A phenylalanine, flanked by a nearby histidine and glutamate on the same helix, marked the binding site on the target, a glutaredoxin domain-containing protein from Caenorhabditis elegans. The binder was an antibody Fv. All structures and binding outcomes here were predicted by a computer model, and none was measured.

Target: MGGVTSKVNVDVVQEQVKKDPVVMYTKTSCTFCNRAKDLFSDVRVAYKEVNLDTLKASQPDDYLGIVNGLVYTTRQTSVPQIFVCGRFIGGYTELDALRNSGHLFEAIAQCTGENSPKE

Starting design: VH: QVQLVQSGAEVKKPGASVKVSCKASGYTFTDYYINWVRQATGQGLEWMGGMNPKYGLTGYAQKFQGRVTMTTNTAISTAYMELSSLRSEDTAVYYCVRYEEKRGSGGVYTISDPWGQGTLVTVSS VL: QSVLTQPPSASGTPGQRVTISCSGSSSNIEILTVSWYQQLPGTAPKLLIYSNNKRASGVPDRFSGSKSGTSASLAIGGLQSEDEADYYCAALVKNGKITKVFGGGTRLTVL

Backbone model:
Amino acid sequence: MGGVTSKVNVDVVQEQVKKDPVVMYTKTSCTFCNRAKDLFSDVRVAYKEVNLDTLKASQPDDYLGIVNGLVYTTRQTSVPQIFVCGRFIGGYTELDALRNSGHLFEAIAQCTGENSPKE
Amino acid sequence: QVQLVQSGAEVKKPGASVKVSCKASGYTFTDYYINWVRQATGQGLEWMGGMNPKYGLTGYAQKFQGRVTMTTNTAISTAYMELSSLRSEDTAVYYCVRYEEKRGSGGVYTISDPWGQGTLVTVSS
Amino acid sequence: QSVLTQPPSASGTPGQRVTISCSGSSSNIEILTVSWYQQLPGTAPKLLIYSNNKRASGVPDRFSGSKSGTSASLAIGGLQSEDEADYYCAALVKNGKITKVFGGGTRLTVL
Repeated sequence: MGGVTSKVNVDVVQEQVKKDPVVMYTKTSCTFCNRAKDLFSDVRVAYKEVNLDTLKASQPDDYLGIVNGLVYTTRQTSVPQIFVCGRFIGGYTELDALRNSGHLFEAIAQCTGENSPKE
Repeated sequence: QVQLVQSGAEVKKPGASVKVSCKASGYTFTDYYINWVRQATGQGLEWMGGMNPKYGLTGYAQKFQGRVTMTTNTAISTAYMELSSLRSEDTAVYYCVRYEEKRGSGGVYTISDPWGQGTLVTVSS
Repeated sequence: QSVLTQPPSASGTPGQRVTISCSGSSSNIEILTVSWYQQLPGTAPKLLIYSNNKRASGVPDRFSGSKSGTSASLAIGGLQSEDEADYYCAALVKNGKITKVFGGGTRLTVL
């Protein structure tokens, strides 16, 4: 009896979310993803977008493992999924609450060079 | 001087709502965030959420989502917090606090000063 | 049931240095930024330390703060009788999602 092997690429997700200060997983035709992009534009914060529909089309063999790794990491299936300094902060609702209460840049500063070693 | 002055103590029955006011003076009201924090008798402080008065945009702690509403009247530099469906565990002193995020050469600074004097809300049957 | 744990009490004599710790209640809690507040009986909290280690306006040099990844500390040097108060840490923390929380508070007694 052989073992059961799942394709869940948590390491790939962890490496990906740490490469940029802000990483956002999106899908095409996603209203809250567009609102999150507008929010980041309004506050002039750069982000790396990982569009899951584009990923499915361009890397079909890796897609499921990455999506499963993302869901394992965040415990949610909806988009956007937003990471700041490699840390999951939530979707649009959580991002918007941080902005509107005055806590967004406090959360970002951990790795943007404002409170981090010089990059 | 910079000051936040809150409305007086309130006594409410379970199921009612309460609306606490917080009048700011000594600074430009729309340039700073207002956060709300509560403290049950003999217990610690609990963040409820905050807002940006310039745009009327709010961010609530998940625990209070659906029960709290934060508003302002910018013409009179006043913030409001309304908590609905009150229960006995909502008995607390409610504080407004001015919150500033500064970005400068030394990094990001978050300053929560001043606090209002507090408003005691008692919920009893 | 605070996400941030502080000792419920601390004590010292005038002139001593006292430290008050603030740490995540489990290993999954990461502290991002920290502030500290002093609360005298019957009054609103007063900001002492912001952004981990920066003193608020009018706060004496004998108050200092520090932070590591999972814990923070407030140090009060040259302890004075007027330092008797409740002290709270507050932090933006990661506990699954990022949220703002306060510690349970520490009652400091000056003997």

The prefixes H: and L: mark the binder's heavy and light chains, and target residues have no prefix. Numbering is sequential along each chain. Each variant was compared with the reference, meaning the best design up to that point.

## Variant 1: H:V108→L

H:V108, in CDR-H3, lay against F105 and A109. With leucine in its place, the variant came out far ahead in the prediction and became the reference.

H:L108 kept F105 and exchanged A109 for I108 and P117. Nearby, H:R103 gained hydrogen bonds to the V43 and R44 backbone, while H:W47 and H:E101 lost some contact. The longer side chain probably reached further across this hydrophobic patch, and may have helped seat the rest of the loop.

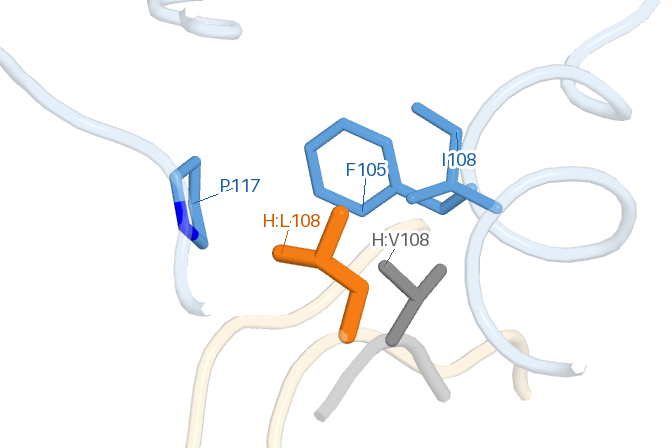
H:V108→L beside F105, I108 and P117, with the old binder laid onto the new pose, the old side chain gray, the new one orange and target residues blue. Only one of the repeated predictions is pictured each time, with dashes for its possible hydrogen bonds; the discussion ignores those that don't recur across predictions.

## Variant 2: H:R103→F

Besides bonding to the V43 and R44 backbone, H:R103 in CDR-H3 touched R44, F105 and P117. Its replacement by phenylalanine was predicted to be strongly deleterious and was dropped.

The model could not place the variant reliably. Phenylalanine removed a positive charge close to R44, but its ring cannot donate hydrogen bonds, which suggested that those bonds outweighed the repulsion.

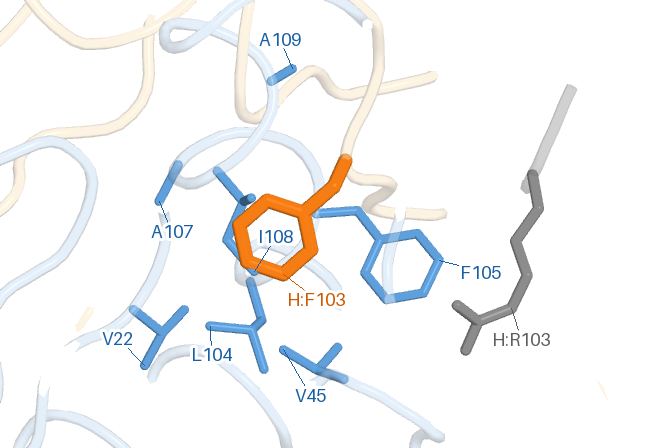
H:R103→F laid onto the earlier pose, near V45, L104, F105 and I108.

## Variant 3: L:L92→S and L:I98→T

Both replacements were in CDR-L3, where L:L92 rested on L98, H103, E106 and A107, and L:I98 on I89 and L98. The variant fell far behind in the prediction, and the reference stood.

No dependable pose emerged. Smaller, polar side chains probably left the nonpolar surface around L98 poorly covered, although the two effects could not be separated.

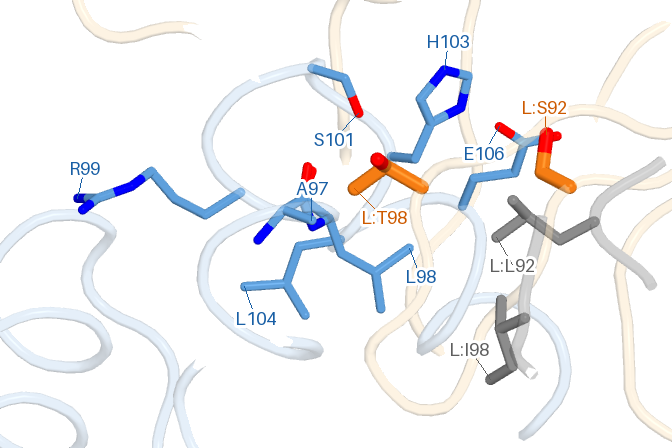
L:L92→S and L:I98→T overlaid on the earlier pose, near L98, H103 and E106.

## Variant 4: H:N35→L

H:N35, in CDR-H1, formed hydrogen bonds with H103 and the backbone of S101. Leucine made the Fv much less likely to bind, by the model, so asparagine stayed.

The resulting complex was too uncertain to interpret. Because leucine is similar in size but lacks the amide, the likely cost was the loss of polar partners for S101 and H103.

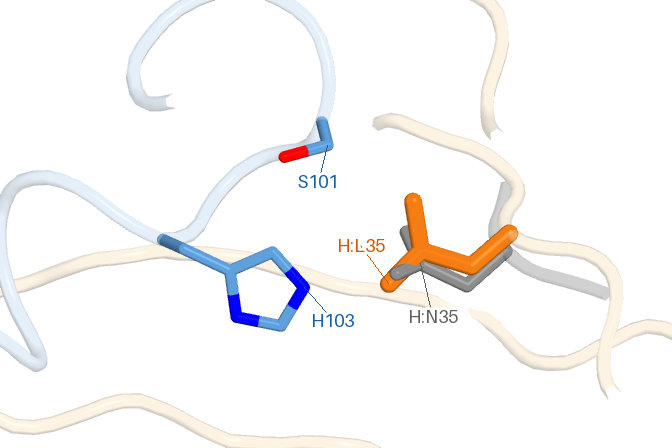
H:N35→L superimposed on the earlier pose, with S101 and H103.

## Variant 5: H:E101→R

In CDR-H3, H:E101 touched G102 and F105 and accepted hydrogen bonds from the L104 and F105 backbone. Reversing its charge was predicted to impair binding severely, and the replacement was not kept.

H:R101 still touched F105 but bonded to the V43 backbone. H:R103 lost its bonds to V43 and R44, and H:N35 its bond to H103. The new arginine seemed to compete with H:R103, while being unable to accept bonds from backbone amides as glutamate had. Contacts gained by H:Y33, H:Y99 and L:T33 did not compensate.

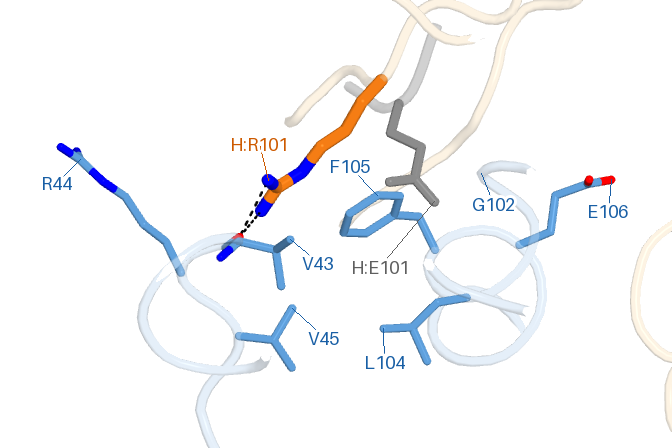
H:E101→R among V43, R44, G102, L104 and F105.

## Variant 6: H:G59→V and H:Y99→F

H:G59 in CDR-H2 only grazed A97, N100 and S101, while H:Y99 in CDR-H3 leaned on H103. Together the replacements were predicted to be neutral, and the reference was unchanged.

H:V59 packed against the residues glycine had grazed, and H:F99 retained H103. H:Y33 gained a hydrogen bond to the R99 backbone, while the H:T58 backbone lost its bond to N100. The tyrosine hydroxyl appeared dispensable, though a gain at one position could have hidden a loss at the other.

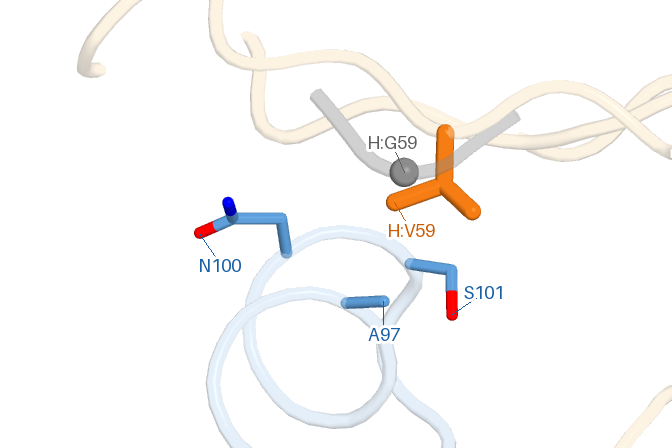
H:G59→V next to A97, N100 and S101.

## Variant 7: H:L108→V and H:D113→G

H:L108 contacted F105, I108 and P117, whereas H:D113, also in CDR-H3, had no lasting contact with the target. This pair came out far behind in the prediction and was discarded.

There was no trustworthy pose to inspect. Restoring valine undid the large gain of variant 1, which could explain much of the loss. Glycine may also have loosened the base of the loop, but it was never tried alone.

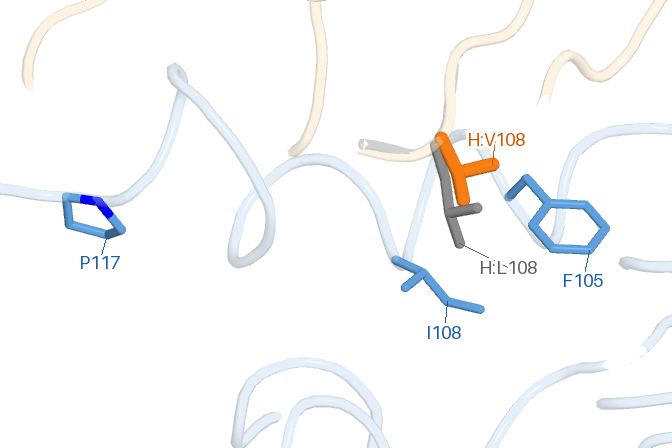
H:L108→V with F105, I108 and P117.

## Variant 8: H:G107→P

H:G107, in CDR-H3, brushed G113. Proline here was predicted to be highly deleterious, and glycine was retained.

H:P107 met E114, and L:L32 lost contact with A107, changes too modest to explain the result. Proline's ring may have excluded a backbone shape that the loop needed next to H:L108.

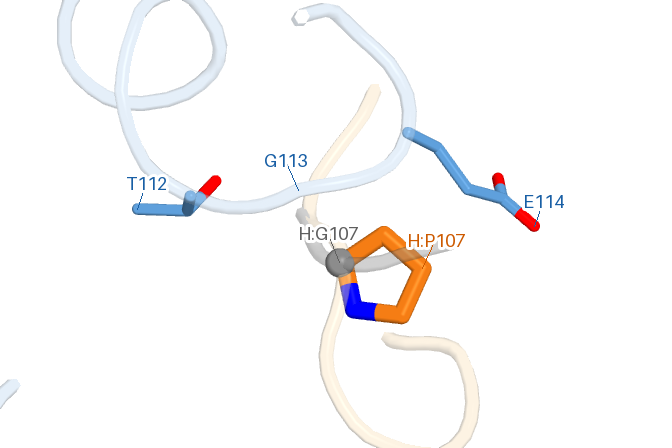
H:G107→P near T112, G113 and E114.

## Variant 9: H:G50→E and L:K100→T

H:G50 in CDR-H2 lay just within reach of N100 and S101. L:K100 in CDR-L3 touched H103 and E106 and formed a salt bridge with the latter. By the model, the variant was far less likely to bind, and neither replacement was carried forward.

Its position on the target remained unresolved. Glutamate may have crowded a space suited to glycine, and threonine could not preserve the salt bridge. Either or both could have been responsible.

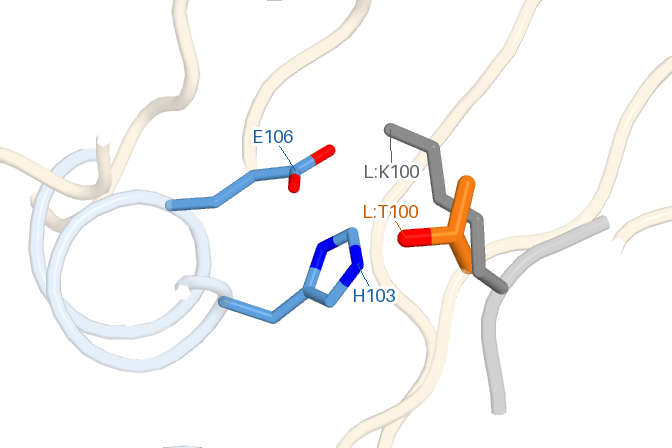
L:K100→T laid onto the earlier pose, beside H103 and E106.

## Variant 10: H:K102→S and H:T110→K

Within CDR-H3, H:K102 made only glancing contact with F105, and H:T110 hydrogen-bonded to the E106 backbone. The pair was predicted to impair binding greatly, leaving the reference in place.

The model settled on no reliable arrangement. A long lysine might have been unable to reproduce threonine's close approach to the backbone, but a contribution from H:K102→S could not be excluded.

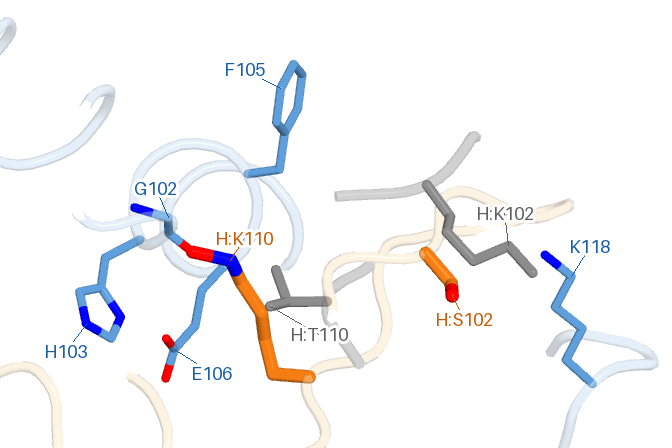
H:K102→S and H:T110→K, with H103, F105, E106 and K118.

## Variant 11: H:L57→K

H:L57, in CDR-H2, sat against N100. Lysine was predicted to improve binding, and this variant became the reference.

H:K57 kept the N100 contact and added a hydrogen bond to Y92 and a salt bridge with D96, despite the nearby positive charge of R99. Elsewhere, L:K94 gained R87 and L:L92 lost L98. Lysine probably suited this polar patch because its aliphatic stem could pack while its amine reached new partners.

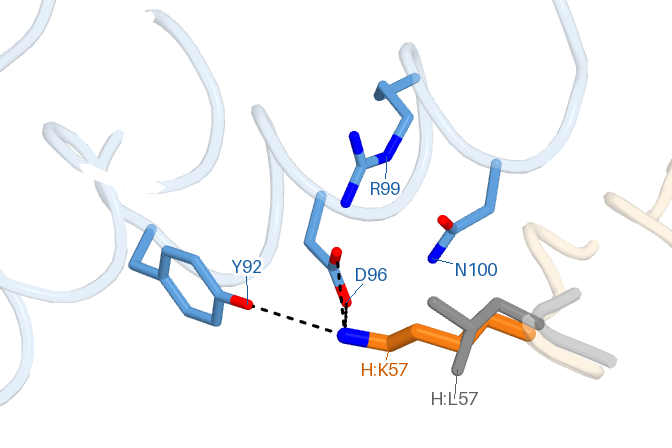
H:L57→K among Y92, D96, R99 and N100.

## Variant 12: H:Y109→R

H:Y109, in CDR-H3, scarcely reached F105. The arginine variant came out behind in the prediction and was set aside.

H:R109 found no consistent partner on the target. H:K57 lost its salt bridge and H:L108 its contact with I108, although H:Y99 gained contacts with G102, H103 and E106. The effect therefore seemed indirect, perhaps because the tyrosine had supported the loop's shape.

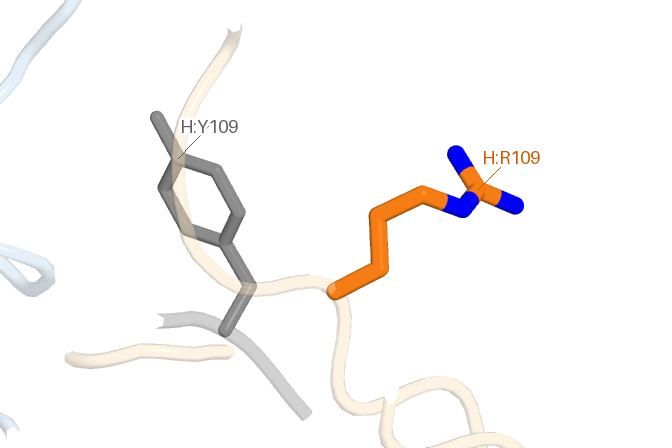
H:Y109→R, with no target residue close enough to be drawn.

## Variant 13: H:E101→D and L:L32→F

H:E101 touched G102 and F105 and bonded to the L104 and F105 backbone, while L:L32 in CDR-L1 lay against R87 and Q110. The combination was predicted to be beneficial, and both replacements entered the reference.

The shorter H:D101 kept only its packing against F105, and L:F32 rested on A107. The H:L108 backbone gained a hydrogen bond to T112, L:I31 met R87 as L:K94 left it, and L:T33 traded its bond to the E106 backbone for contact with Q110. The benefit may have come from this wider resettling, and neither replacement could be credited alone. Glutamate's bonds to the backbone were apparently not essential in this setting.

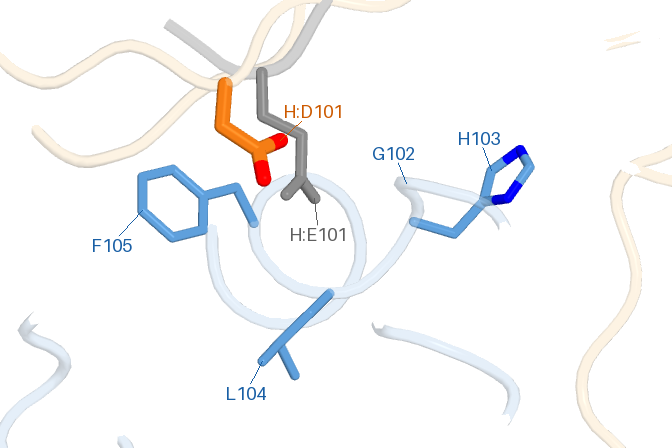
H:E101→D beside G102, H103, L104 and F105.

## Variant 14: H:Y99→N

H:Y99 still lay against H103. Asparagine left the Fv much less likely to bind, by the model, and was rejected.

No credible pose was obtained. Since phenylalanine had been tolerated in variant 6, albeit with a second replacement, the aromatic ring was probably what this position needed.

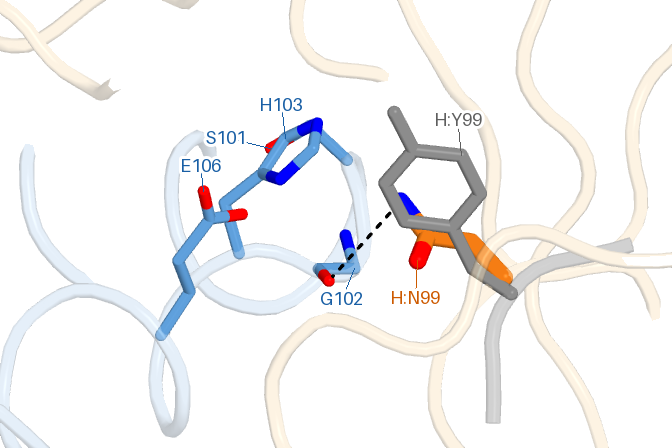
H:Y99→N near S101, G102, H103 and E106.

## Variant 15: H:L108→S

H:L108 now touched F105, I108 and T112, with a backbone hydrogen bond to T112. Serine was predicted to impair binding, so leucine remained.

H:S108 contacted F105 and A109, as the original valine had. H:R103 lost its bond to V43 and its packing against R44, and H:T110 lost its bond to E106, despite gains at H:N35, H:W47 and H:D101. Both serine and valine seemed too short to reach I108.

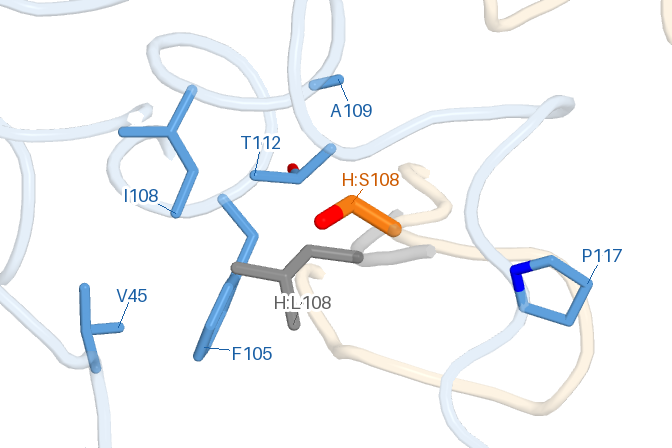
H:L108→S with F105, I108, A109, T112 and P117.

## The resulting design

Variant 13 was the best overall and came out far ahead of the starting design in the prediction. It carried H:L57→K, H:E101→D, H:V108→L and L:L32→F.

Final design: VH: QVQLVQSGAEVKKPGASVKVSCKASGYTFTDYYINWVRQATGQGLEWMGGMNPKYGKTGYAQKFQGRVTMTTNTAISTAYMELSSLRSEDTAVYYCVRYEDKRGSGGLYTISDPWGQGTLVTVSS VL: QSVLTQPPSASGTPGQRVTISCSGSSSNIEIFTVSWYQQLPGTAPKLLIYSNNKRASGVPDRFSGSKSGTSASLAIGGLQSEDEADYYCAALVKNGKITKVFGGGTRLTVL

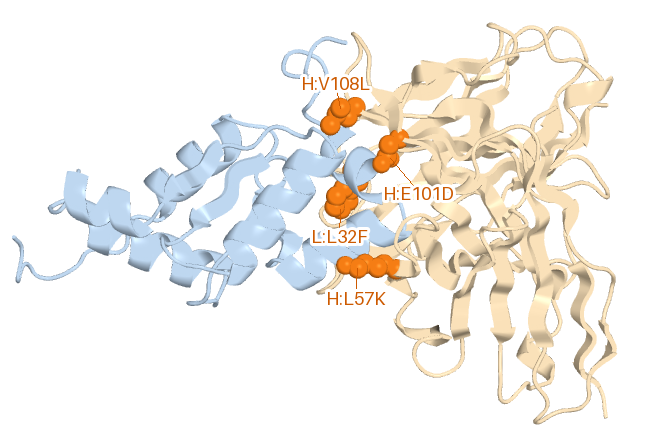
The whole final complex, with the target pale blue, the binder pale orange and side chains that differ from the start as orange spheres.

## What the predictions favored

Around F105, the predictions favored a hydrophobic side chain long enough to reach I108, as in H:L108, with H:R103 donating hydrogen bonds to the V43 and R44 backbone. Around S101 and H103, they favored the amide of H:N35 and an aromatic ring at H:99. Lysine was preferred to leucine at H:57, although its bonds to Y92 and D96 did not persist in the final model.

Paired replacements gave less certain support for hydrophobic L:L92 and L:I98 over L98, for positively charged L:K100 and hydrogen-bonding H:T110 at E106, and for acidic H:D101 combined with aromatic L:F32.

The replacements to avoid were those that shortened H:L108, removed the polar groups of H:N35 or H:R103, stripped the ring from H:Y99, or put arginine at H:101. The model also favored keeping H:G107 and H:Y109, which hardly touched the target but may have shaped the loop that did.